Binder changes against an AAA domain-containing protein from Hypocreales

The target is an AAA domain-containing protein from Hypocreales: MAAQFVWINGFPGVGKLTVARALCALLPSAQLIDNHSLIDQVSLPRTHASYNAERARIRDAAYSSAVYPRDDDDDDDDDDDDAQLARVVIFTDFFTAGTTGTEWAWAHHAAAARAGRPFLPVYLTCERGENLRRVVRPERGAAGSSKLTDAALVESFMDDSQIYRFPGLGVEIDTTAREPEETARLILDAMRAQVEESRA

The starting binder: GPFDPLVDYIIDVLENGKKPALDFVVKFLKSFLGNNKDAIKDAKKLKDGNLSPEEREKLVKKAIKAIEKFRKEMEKEDDDGYDDYD

This is the structural model for those sequences.
């Protein structure tokens, strides 16, 4: 049975990476695909006509390396039980409810379905004021971070958009007054509940 | 448009897919073409039905037409492009 595909979606500054790392501490074999690790591979400027095509190519390579069963030979030589499918896969994103964000969310869902992985969306939320304070915290922009630290820009995203949410699927967790470790335990509880429901 | 890779996958599943993949297609249709009861019903028949090869080919062609219409509708939508920030 393939391990879950956990998708953590939320505005910049909500704490997606910190929560994902705390979840990895609870799941030692989990593989984390952080949104910045994919975006940082794109050498094209955001305004380039091929920018989103290049993002998609990089995402698809990440699916091949982390989500799908590994098939590096032309035949099944030993064992079709790929160790990759036994690992929980965690993706973090800021995908909005616009056309592109919706397509990208469904690309995750389709990738999980192709791999036979249960798909668990996790929607992290935070009160507006606290989220904006987190965006500008000095440690967030430290050490060459490519993370967005412009509070006015994040505020405009909040005014203009909502994160994408699958109807009737996933869990929403308010992070305003929660430590990342508590949020990670709530995600783990949701993962366990999802498995229990599929057995019923 | 941005849905082209997903649409290509769905068409492949309609033509060649097994039950688990067809179940994903049914879920997709419910989310995006929920008002198209015939498309959902046809996809369920492709998933669970006992169809002759001729019946299957007919339903696949009909389902693909519904999916291509969806693709064309999504090409009309405007998108501000915020999805690559974190």
């Amino acid at each position: 049975m393939a391990a879950q595909f956990v998708w953590i979606n939320g505005f910049p500054g909500v704490g997606k990476l910190t929560v994902a790392r705390a979840l990895c501490a609870l799941l030692p074999s989990a593989q984390l695909i952080d949104n910045h690790s994919l975006i940082d591979q794109v050498s094209l400027p955001r305004t380039h006509a091929s920018y989103n095509a290049e993002r998609a190519r990089i995402r698809d390579a990440a699916y091949s390396s982390a989500v799908y069963p590994r098939d590096d030979d032309d035949d099944d030589d030993d064992d079709d039980d790929d160790a990759q499918l036994a690992r929980v896969v965690i993706f973090t994103d800021f995908f909005t409810a616009g056309t592109t964000g919706t397509e990208w969310a469904w690309a995750h869902h389709a990738a999980a379905a192709r791999a036979g992985r249960p798909f668990l969306p996790v929607y992290l939320t935070c009160e507006r004021g606290e989220n904006l304070r987190r965006v500008v915290r000095p440690e967030r922009g430290a050490a060459g971070s490519s993370k967005l630290t412009d509070a006015a820009l994040v505020e405009s995203f909040m005014d203009d958009s909502q994160i994408y949410r699958f109807p009737g699927l996933g869990v929403e967790i308010d992070t305003t007054a929660r430590e990342p470790e508590e949020t990670a335990r709530l995600i783990l509880d949701a993962m366990r509940a999802q498995v229990e429901e599929s057995r019923a | 448009g941005p849905f082209d890779p997903l649409v290509d996958y769905i068409i492949d599943v309609l033509e060649n897919g097994k039950k688990p993949a067809l179940d994903f297609v049914v879920k997709f249709l419910k989310s995006f073409l929920g008002n198209n009861k015939d498309a959902i019903k046809d996809a369920k028949k492709l998933k669970d039905g006992n169809l002759s090869p001729e019946e299957r080919e007919k339903l696949v062609k009909k389902a693909i037409k519904a999916i291509e219409k969806f693709r064309k509708e999504m090409e009309k939508e405007d998108d501000d492009g915020y999805d690559d920030y974190d």

All structures and binding effects described here come from computation, not experiment.

1. The first round puts tyrosine in place of the binder's Phe28, aspartate in place of Glu77 and glutamate in place of Asp83. Phe28 rests on target Trp106, Glu77 hydrogen-bonds to target Thr99, and Asp83 engages target Arg55, Phe95, Thr96 and Gly101. This set is predicted to bind more loosely than the starting design, which remains the baseline. No reliable pose emerges, and no single change can be blamed.

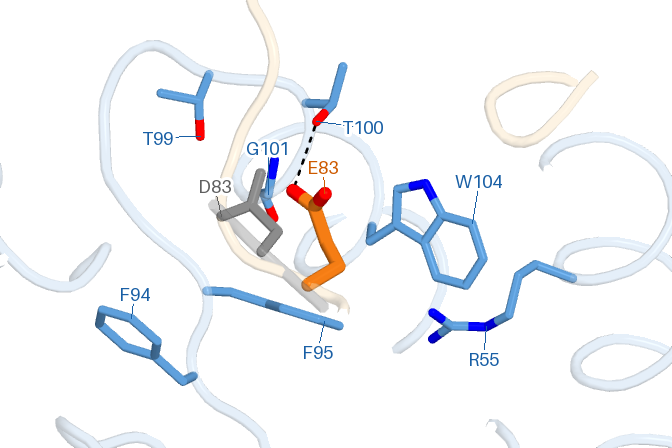
Glutamate (orange) in place of Asp83 (gray), with target residues including Arg55, Phe95 and Gly101 in blue. Only one of the repeated predictions is pictured each time, with dashes for its possible hydrogen bonds; the text counts only contacts that most of the models share.

2. Glutamate goes in place of Tyr9, which lies on the binder's first helix against target Ala110 and Arg114. Predicted binding worsens, so tyrosine stays. The variant cannot be placed with confidence, but a possible charge pair with the arginine apparently does not make up for losing the ring.

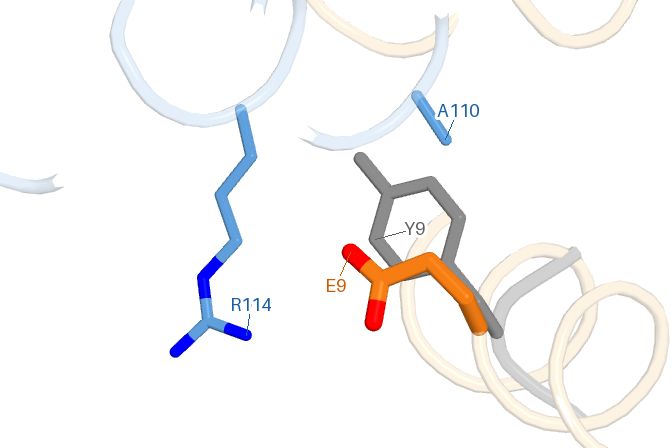
Glutamate in place of Tyr9, beside target Ala110 and Arg114.

3. Next come methionine in place of Tyr9, tyrosine in place of Phe24 and glutamine in place of Asp79. Tyr9 covers target Ala110 and Arg114; Phe24, on the second helix, meets target Trp106, His109, Ala110 and Ala113; Asp79 hydrogen-bonds to target Thr100. Carrying these, the binder is predicted to be weaker, and the baseline stands. The pose is uncertain, though disturbing both aromatic positions is a plausible cause.

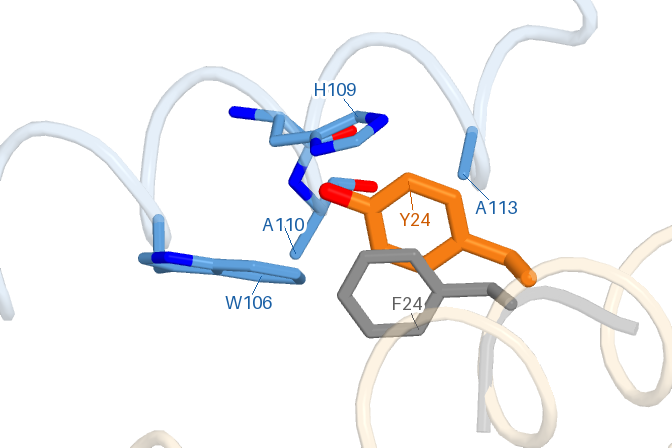
Tyrosine in place of Phe24, overlaid on the baseline pose with target Trp106, His109, Ala110 and Ala113.

4. This round has valine in place of Pro2, which grazes target Thr99 and Glu103, and methionine in place of Phe28, which leans on target Trp106. The pair comes out looser in the prediction and is dropped. There is no dependable structure to inspect; a flexible methionine may cover the indole less well than a ring, but the valine could equally be responsible.

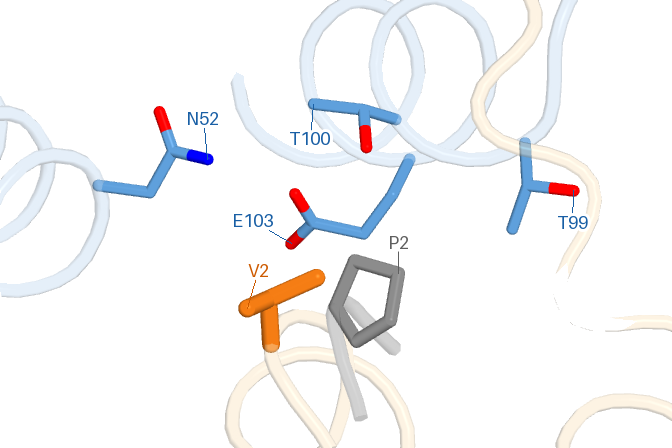
Valine in place of Pro2, overlaid on the baseline pose with target Asn52, Thr99, Thr100 and Glu103.

5. The binder's tail takes proline in place of Asp78 and tyrosine in place of Asp86. Asp78 only brushes target Thr99. Asp86 forms salt bridges with target Lys16 and Lys147 and backbone hydrogen bonds with Arg140 and Leu148, but sits near the target's Asp34. Predicted binding improves, and both changes enter the baseline. The Tyr86 backbone bonds to target His36, while binder Pro2 gains target Ala56 and Arg59, and binder Pro5 gains target Tyr63. Relief of charge repulsion, or a stiffer tail, may outweigh the lost salt bridges, including that between binder Asp84 and target Arg46.

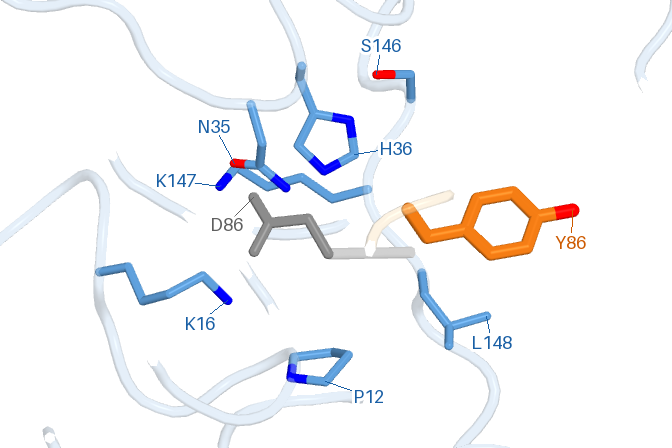
Tyrosine in place of Asp86, among target Lys16, His36, Lys147 and Leu148.

6. Here we have tryptophan in place of Phe3, lysine in place of Leu6 and tyrosine in place of Phe24. Phe3 contacts target Glu103, while Leu6 and Phe24 share the target patch around Trp106 and Ala110. With these, the binder is expected to be far weaker, and none is kept. No trustworthy pose results, but a charge and a hydroxyl would plausibly be costly to bury on this largely nonpolar surface.

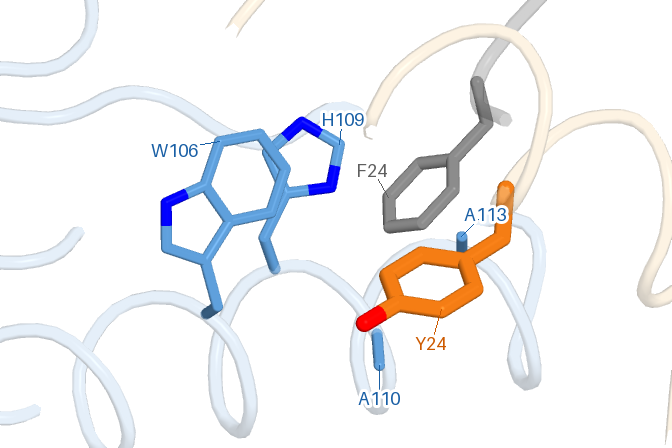
Tyrosine in place of Phe24, facing target Trp106, His109, Ala110 and Ala113.

7. The changes are glutamate in place of Pro2, isoleucine in place of Phe24 and leucine in place of Asp80. Pro2 touches target Ala56, Arg59 and Trp104, Phe24 spans the target helix from Trp106 to Ala113, and Asp80 hydrogen-bonds to target Thr100. This combination is modelled as far looser and is discarded. Its placement is unresolved; lost packing and lost hydrogen bonding could both contribute.

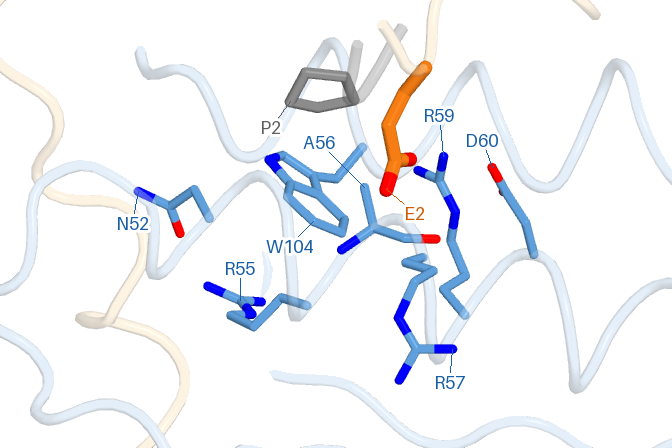
Glutamate in place of Pro2, overlaid on the baseline pose near target Ala56, Arg59, Asp60 and Trp104.

8. Alanine goes in place of Leu6, which presses on target Trp106 and Ala110. Predicted binding improves greatly, and Ala6 joins the baseline. It still reaches Trp106, and its binder neighbour Pro5 now settles on target Ala107, although some contacts elsewhere lapse. The smaller side chain probably lets the helices sit closer together.

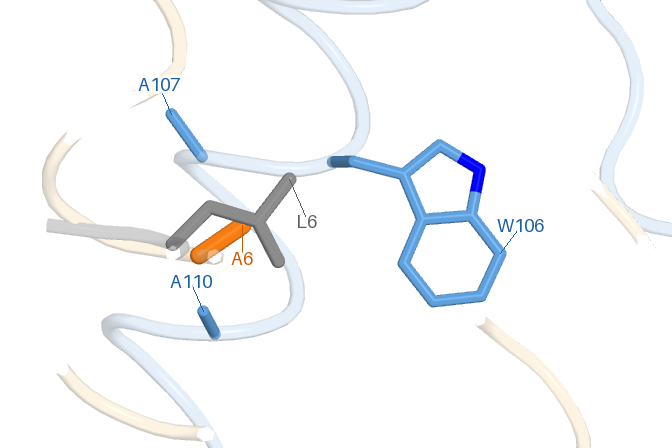
Alanine in place of Leu6, opposite target Trp106, Ala107 and Ala110.

9. The tail receives lysine in place of Asp79, isoleucine in place of Tyr82 and asparagine in place of Tyr86. In the current baseline, Asp79 skims target Asn52, Tyr82 lies on target Thr96 and Thr99, and Tyr86 on target Leu148, Leu153 and Phe157. Carrying these, the binder is predicted to be stronger, and all three stay. Ile82 fits against target Phe94, Thr96 and Phe157, Asn86 meets target His36 and Arg140, and binder Asp83 switches its salt bridge from target Arg46 to Arg55. Isoleucine seems well suited to those phenylalanines, though the credit cannot be divided.

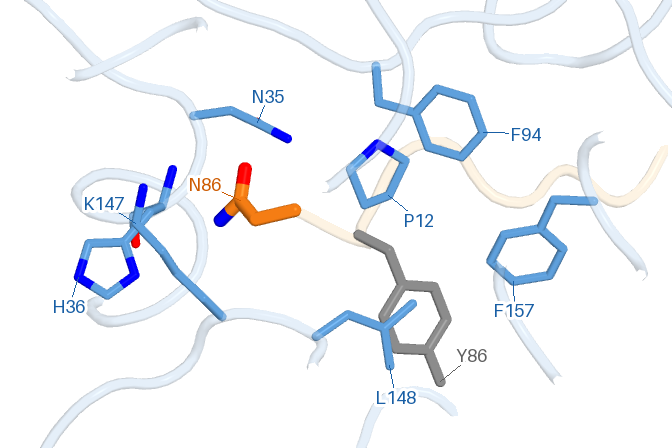
Asparagine in place of Tyr86, near target Asn35, His36, Leu148 and Phe157.

10. Glutamine goes in place of Lys27, a second-helix residue in marginal contact with target Trp106. The prediction is for far looser binding, so lysine remains. Gln27 only grazes target Trp106, His109, Pro167 and Leu169, and backbone hydrogen bonds disappear from binder Gly1 to target Arg59 and from binder Asp83 to target Asn35. The local contacts do not explain so large an effect.

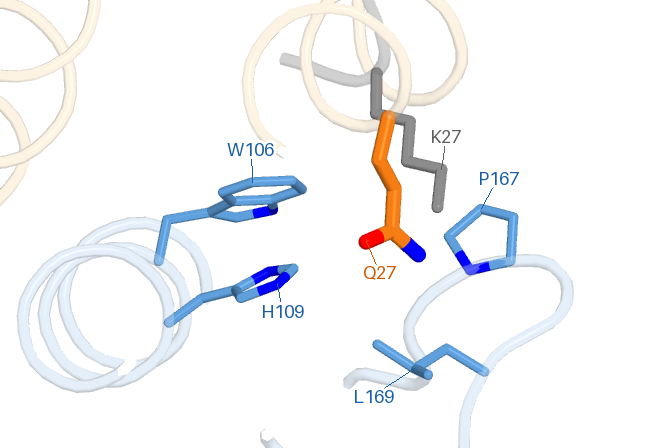
Glutamine in place of Lys27, with target Trp106, His109, Pro167 and Leu169.

11. This round combines methionine in place of Phe3, phenylalanine in place of Tyr9 and serine in place of Asp83. Phe3 sits on target Glu103, and Tyr9 on target Ala110, Ala113 and Arg114. Asp83 pairs with target Arg55 and hydrogen-bonds to Asn35, Thr100, Gly101 and Trp104. Computed binding worsens sharply, leaving the baseline unchanged. Without a credible pose, the missing carboxylate is only one suspect.

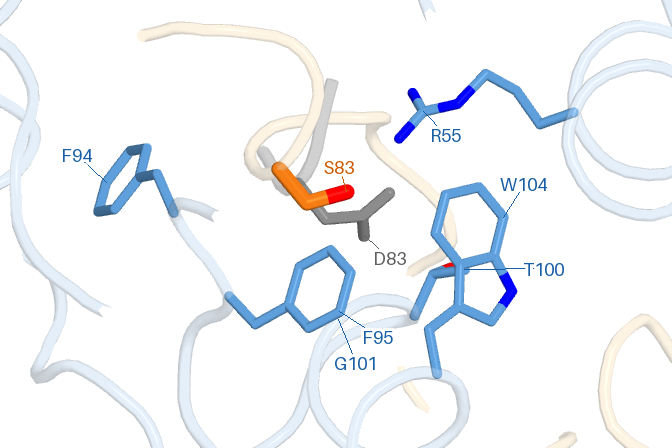
Serine in place of Asp83, with target Arg55, Thr100, Gly101 and Trp104.

12. Serine in place of Asp83 now comes alone, at the same site beside target Arg55 and Trp104. With it, the binder is predicted to be weaker, so aspartate stays. Ser83 touches target Phe95 and bonds to Arg55 through its backbone, but the salt bridge and side-chain hydrogen bonds are gone, which likely explains the loss. The steeper fall in round 11 suggests that the helix changes there added a cost.

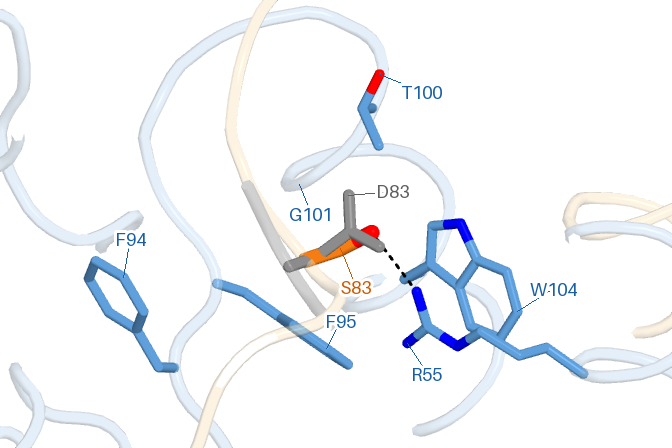
Serine in place of Asp83, beside target Arg55, Phe95 and Trp104.

13. Valine goes in place of Ile82, which contacts target Phe94, Thr96 and Phe157, and phenylalanine in place of Tyr85, which contacts target Arg46, Leu148, Leu153 and Phe157. In predicted binding the pair is indistinguishable from the baseline, and it is not adopted. Val82 keeps the target's phenylalanines, and Phe85 keeps all its partners except Leu153. Preserving most of the hydrophobic packing seems sufficient.

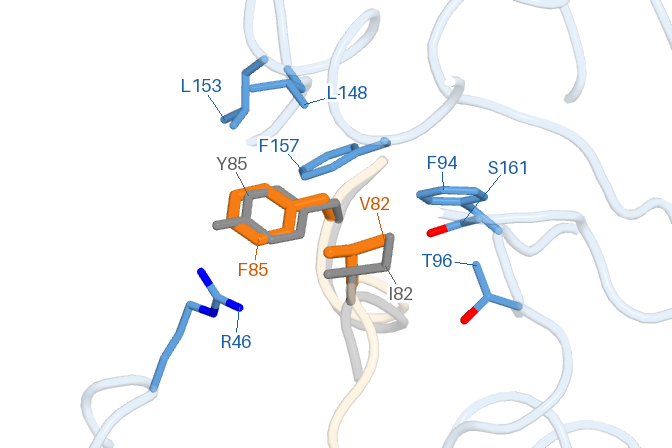
Phenylalanine in place of Tyr85 and valine in place of Ile82, with target Arg46, Phe94, Leu148 and Phe157.

14. Methionine goes in place of Phe32, whose ring lies against target Thr102 and Trp106. Predicted binding worsens greatly, and phenylalanine is retained. The complex has no well-defined pose, but since both side chains are hydrophobic, the ring's flat, rigid shape is probably what matters.

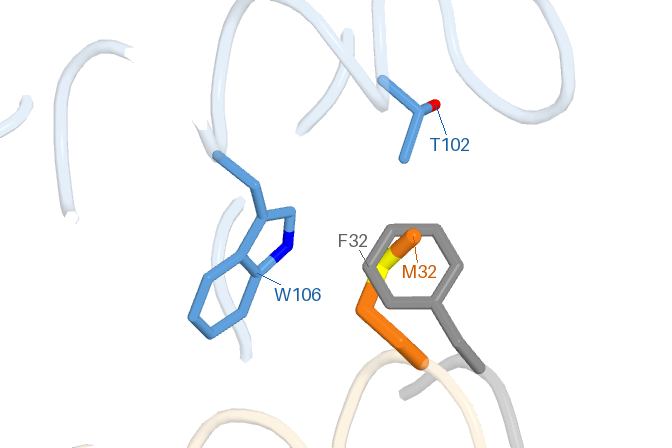
Methionine in place of Phe32, next to target Thr102 and Trp106.

15. The first helix takes methionine in place of Ala6, which touches target Trp106, and arginine in place of Tyr9, which covers target Ala110, Ala113 and Arg114. Carrying both, the binder is expected to be far weaker, and neither is kept. The pose is unreliable, but renewed bulk at position 6 and a positive charge facing Arg114 are both plausible liabilities.

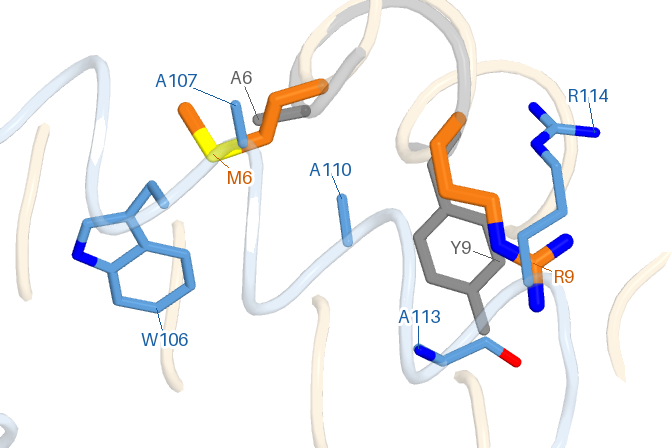
Methionine in place of Ala6 and arginine in place of Tyr9, overlaid on the baseline pose with target Trp106, Ala110 and Arg114.

16. The changes are methionine in place of Gly1, isoleucine in place of Ser31 and serine in place of Gly81. The Gly1 backbone bonds to target Arg59, Ser31 rests on target Trp106, and Gly81 brushes target Arg46, Thr99 and Thr100. This set is predicted to bind more tightly and becomes the baseline. Met1 and Ser81 make only glancing contact, Ile31 stays on Trp106, and binder Pro2 and Phe32 gain packing against target Glu103. Better nonpolar cover for the indole is a reasonable explanation, though the isoleucine is never tested alone.

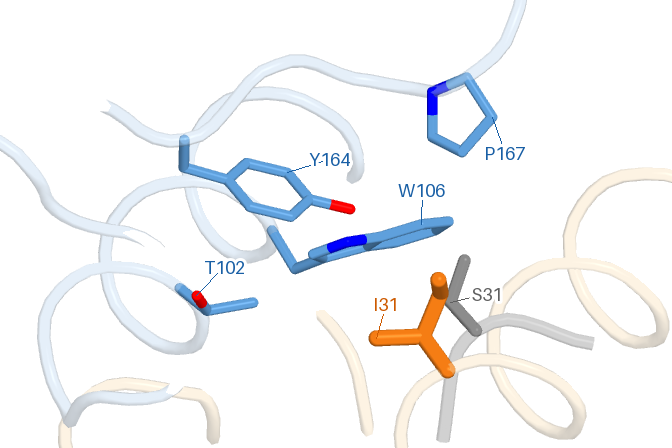
Isoleucine in place of Ser31, with target Thr102, Trp106, Tyr164 and Pro167.

17. Glutamine in place of Lys27, at the edge of target Trp106, is paired with serine in place of Asp83, the partner of target Arg55. Predicted binding worsens, and the baseline holds. Gln27 now lies on Trp106 and hydrogen-bonds to target His109, and Ser83 bonds to target Thr96. These gains apparently fail to repay the lost salt bridge and binder Pro2's lost contacts with target Arg59, Thr100 and Glu103.

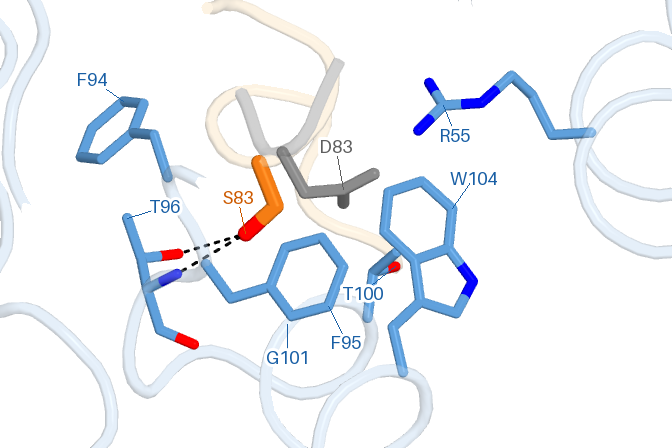
Serine in place of Asp83, among target Arg55, Phe95, Thr96 and Trp104.

The best design is that of round 16, predicted to bind far better than the start. It carries Met1, Ala6, Ile31, Pro78, Lys79, Ser81, Ile82 and Asn86, and its interface is modelled with confidence: MPFDPAVDYIIDVLENGKKPALDFVVKFLKIFLGNNKDAIKDAKKLKDGNLSPEEREKLVKKAIKAIEKFRKEMEKEPKDSIDDYN

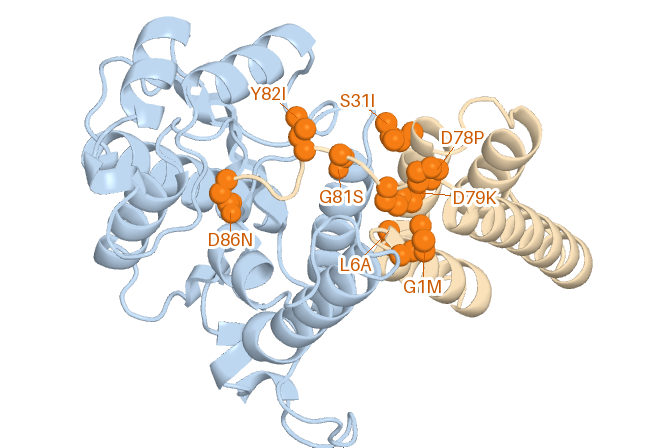
The final complex, with the target pale blue, the binder pale orange and side chains that differ from the start as orange spheres.

The predictions favor a binder that covers the target helix from Thr102 to Arg114 with a largely nonpolar face. The binder's Phe24, Phe28, Ile31 and Phe32 gather around target Trp106, and binder Tyr9 lies over target Ala110, Ala113 and Arg114. Single changes support rings at binder positions 9 and 32, a small side chain at 6 and, for unclear reasons, lysine at 27. The case for Pro2, Phe3, Phe24, Phe28 and Ile31 rests on combined changes.

In the binder's tail, the predictions favor aspartate at 83, reaching target Arg55 and Trp104, and hydrophobic side chains at 82 and 85 around target Phe157, where conservative swaps are tolerated. An acidic side chain at 86 appears unnecessary despite the nearby target lysines. They argue against bulk at 6, charge at 9, methionine at 32 and serine at 83.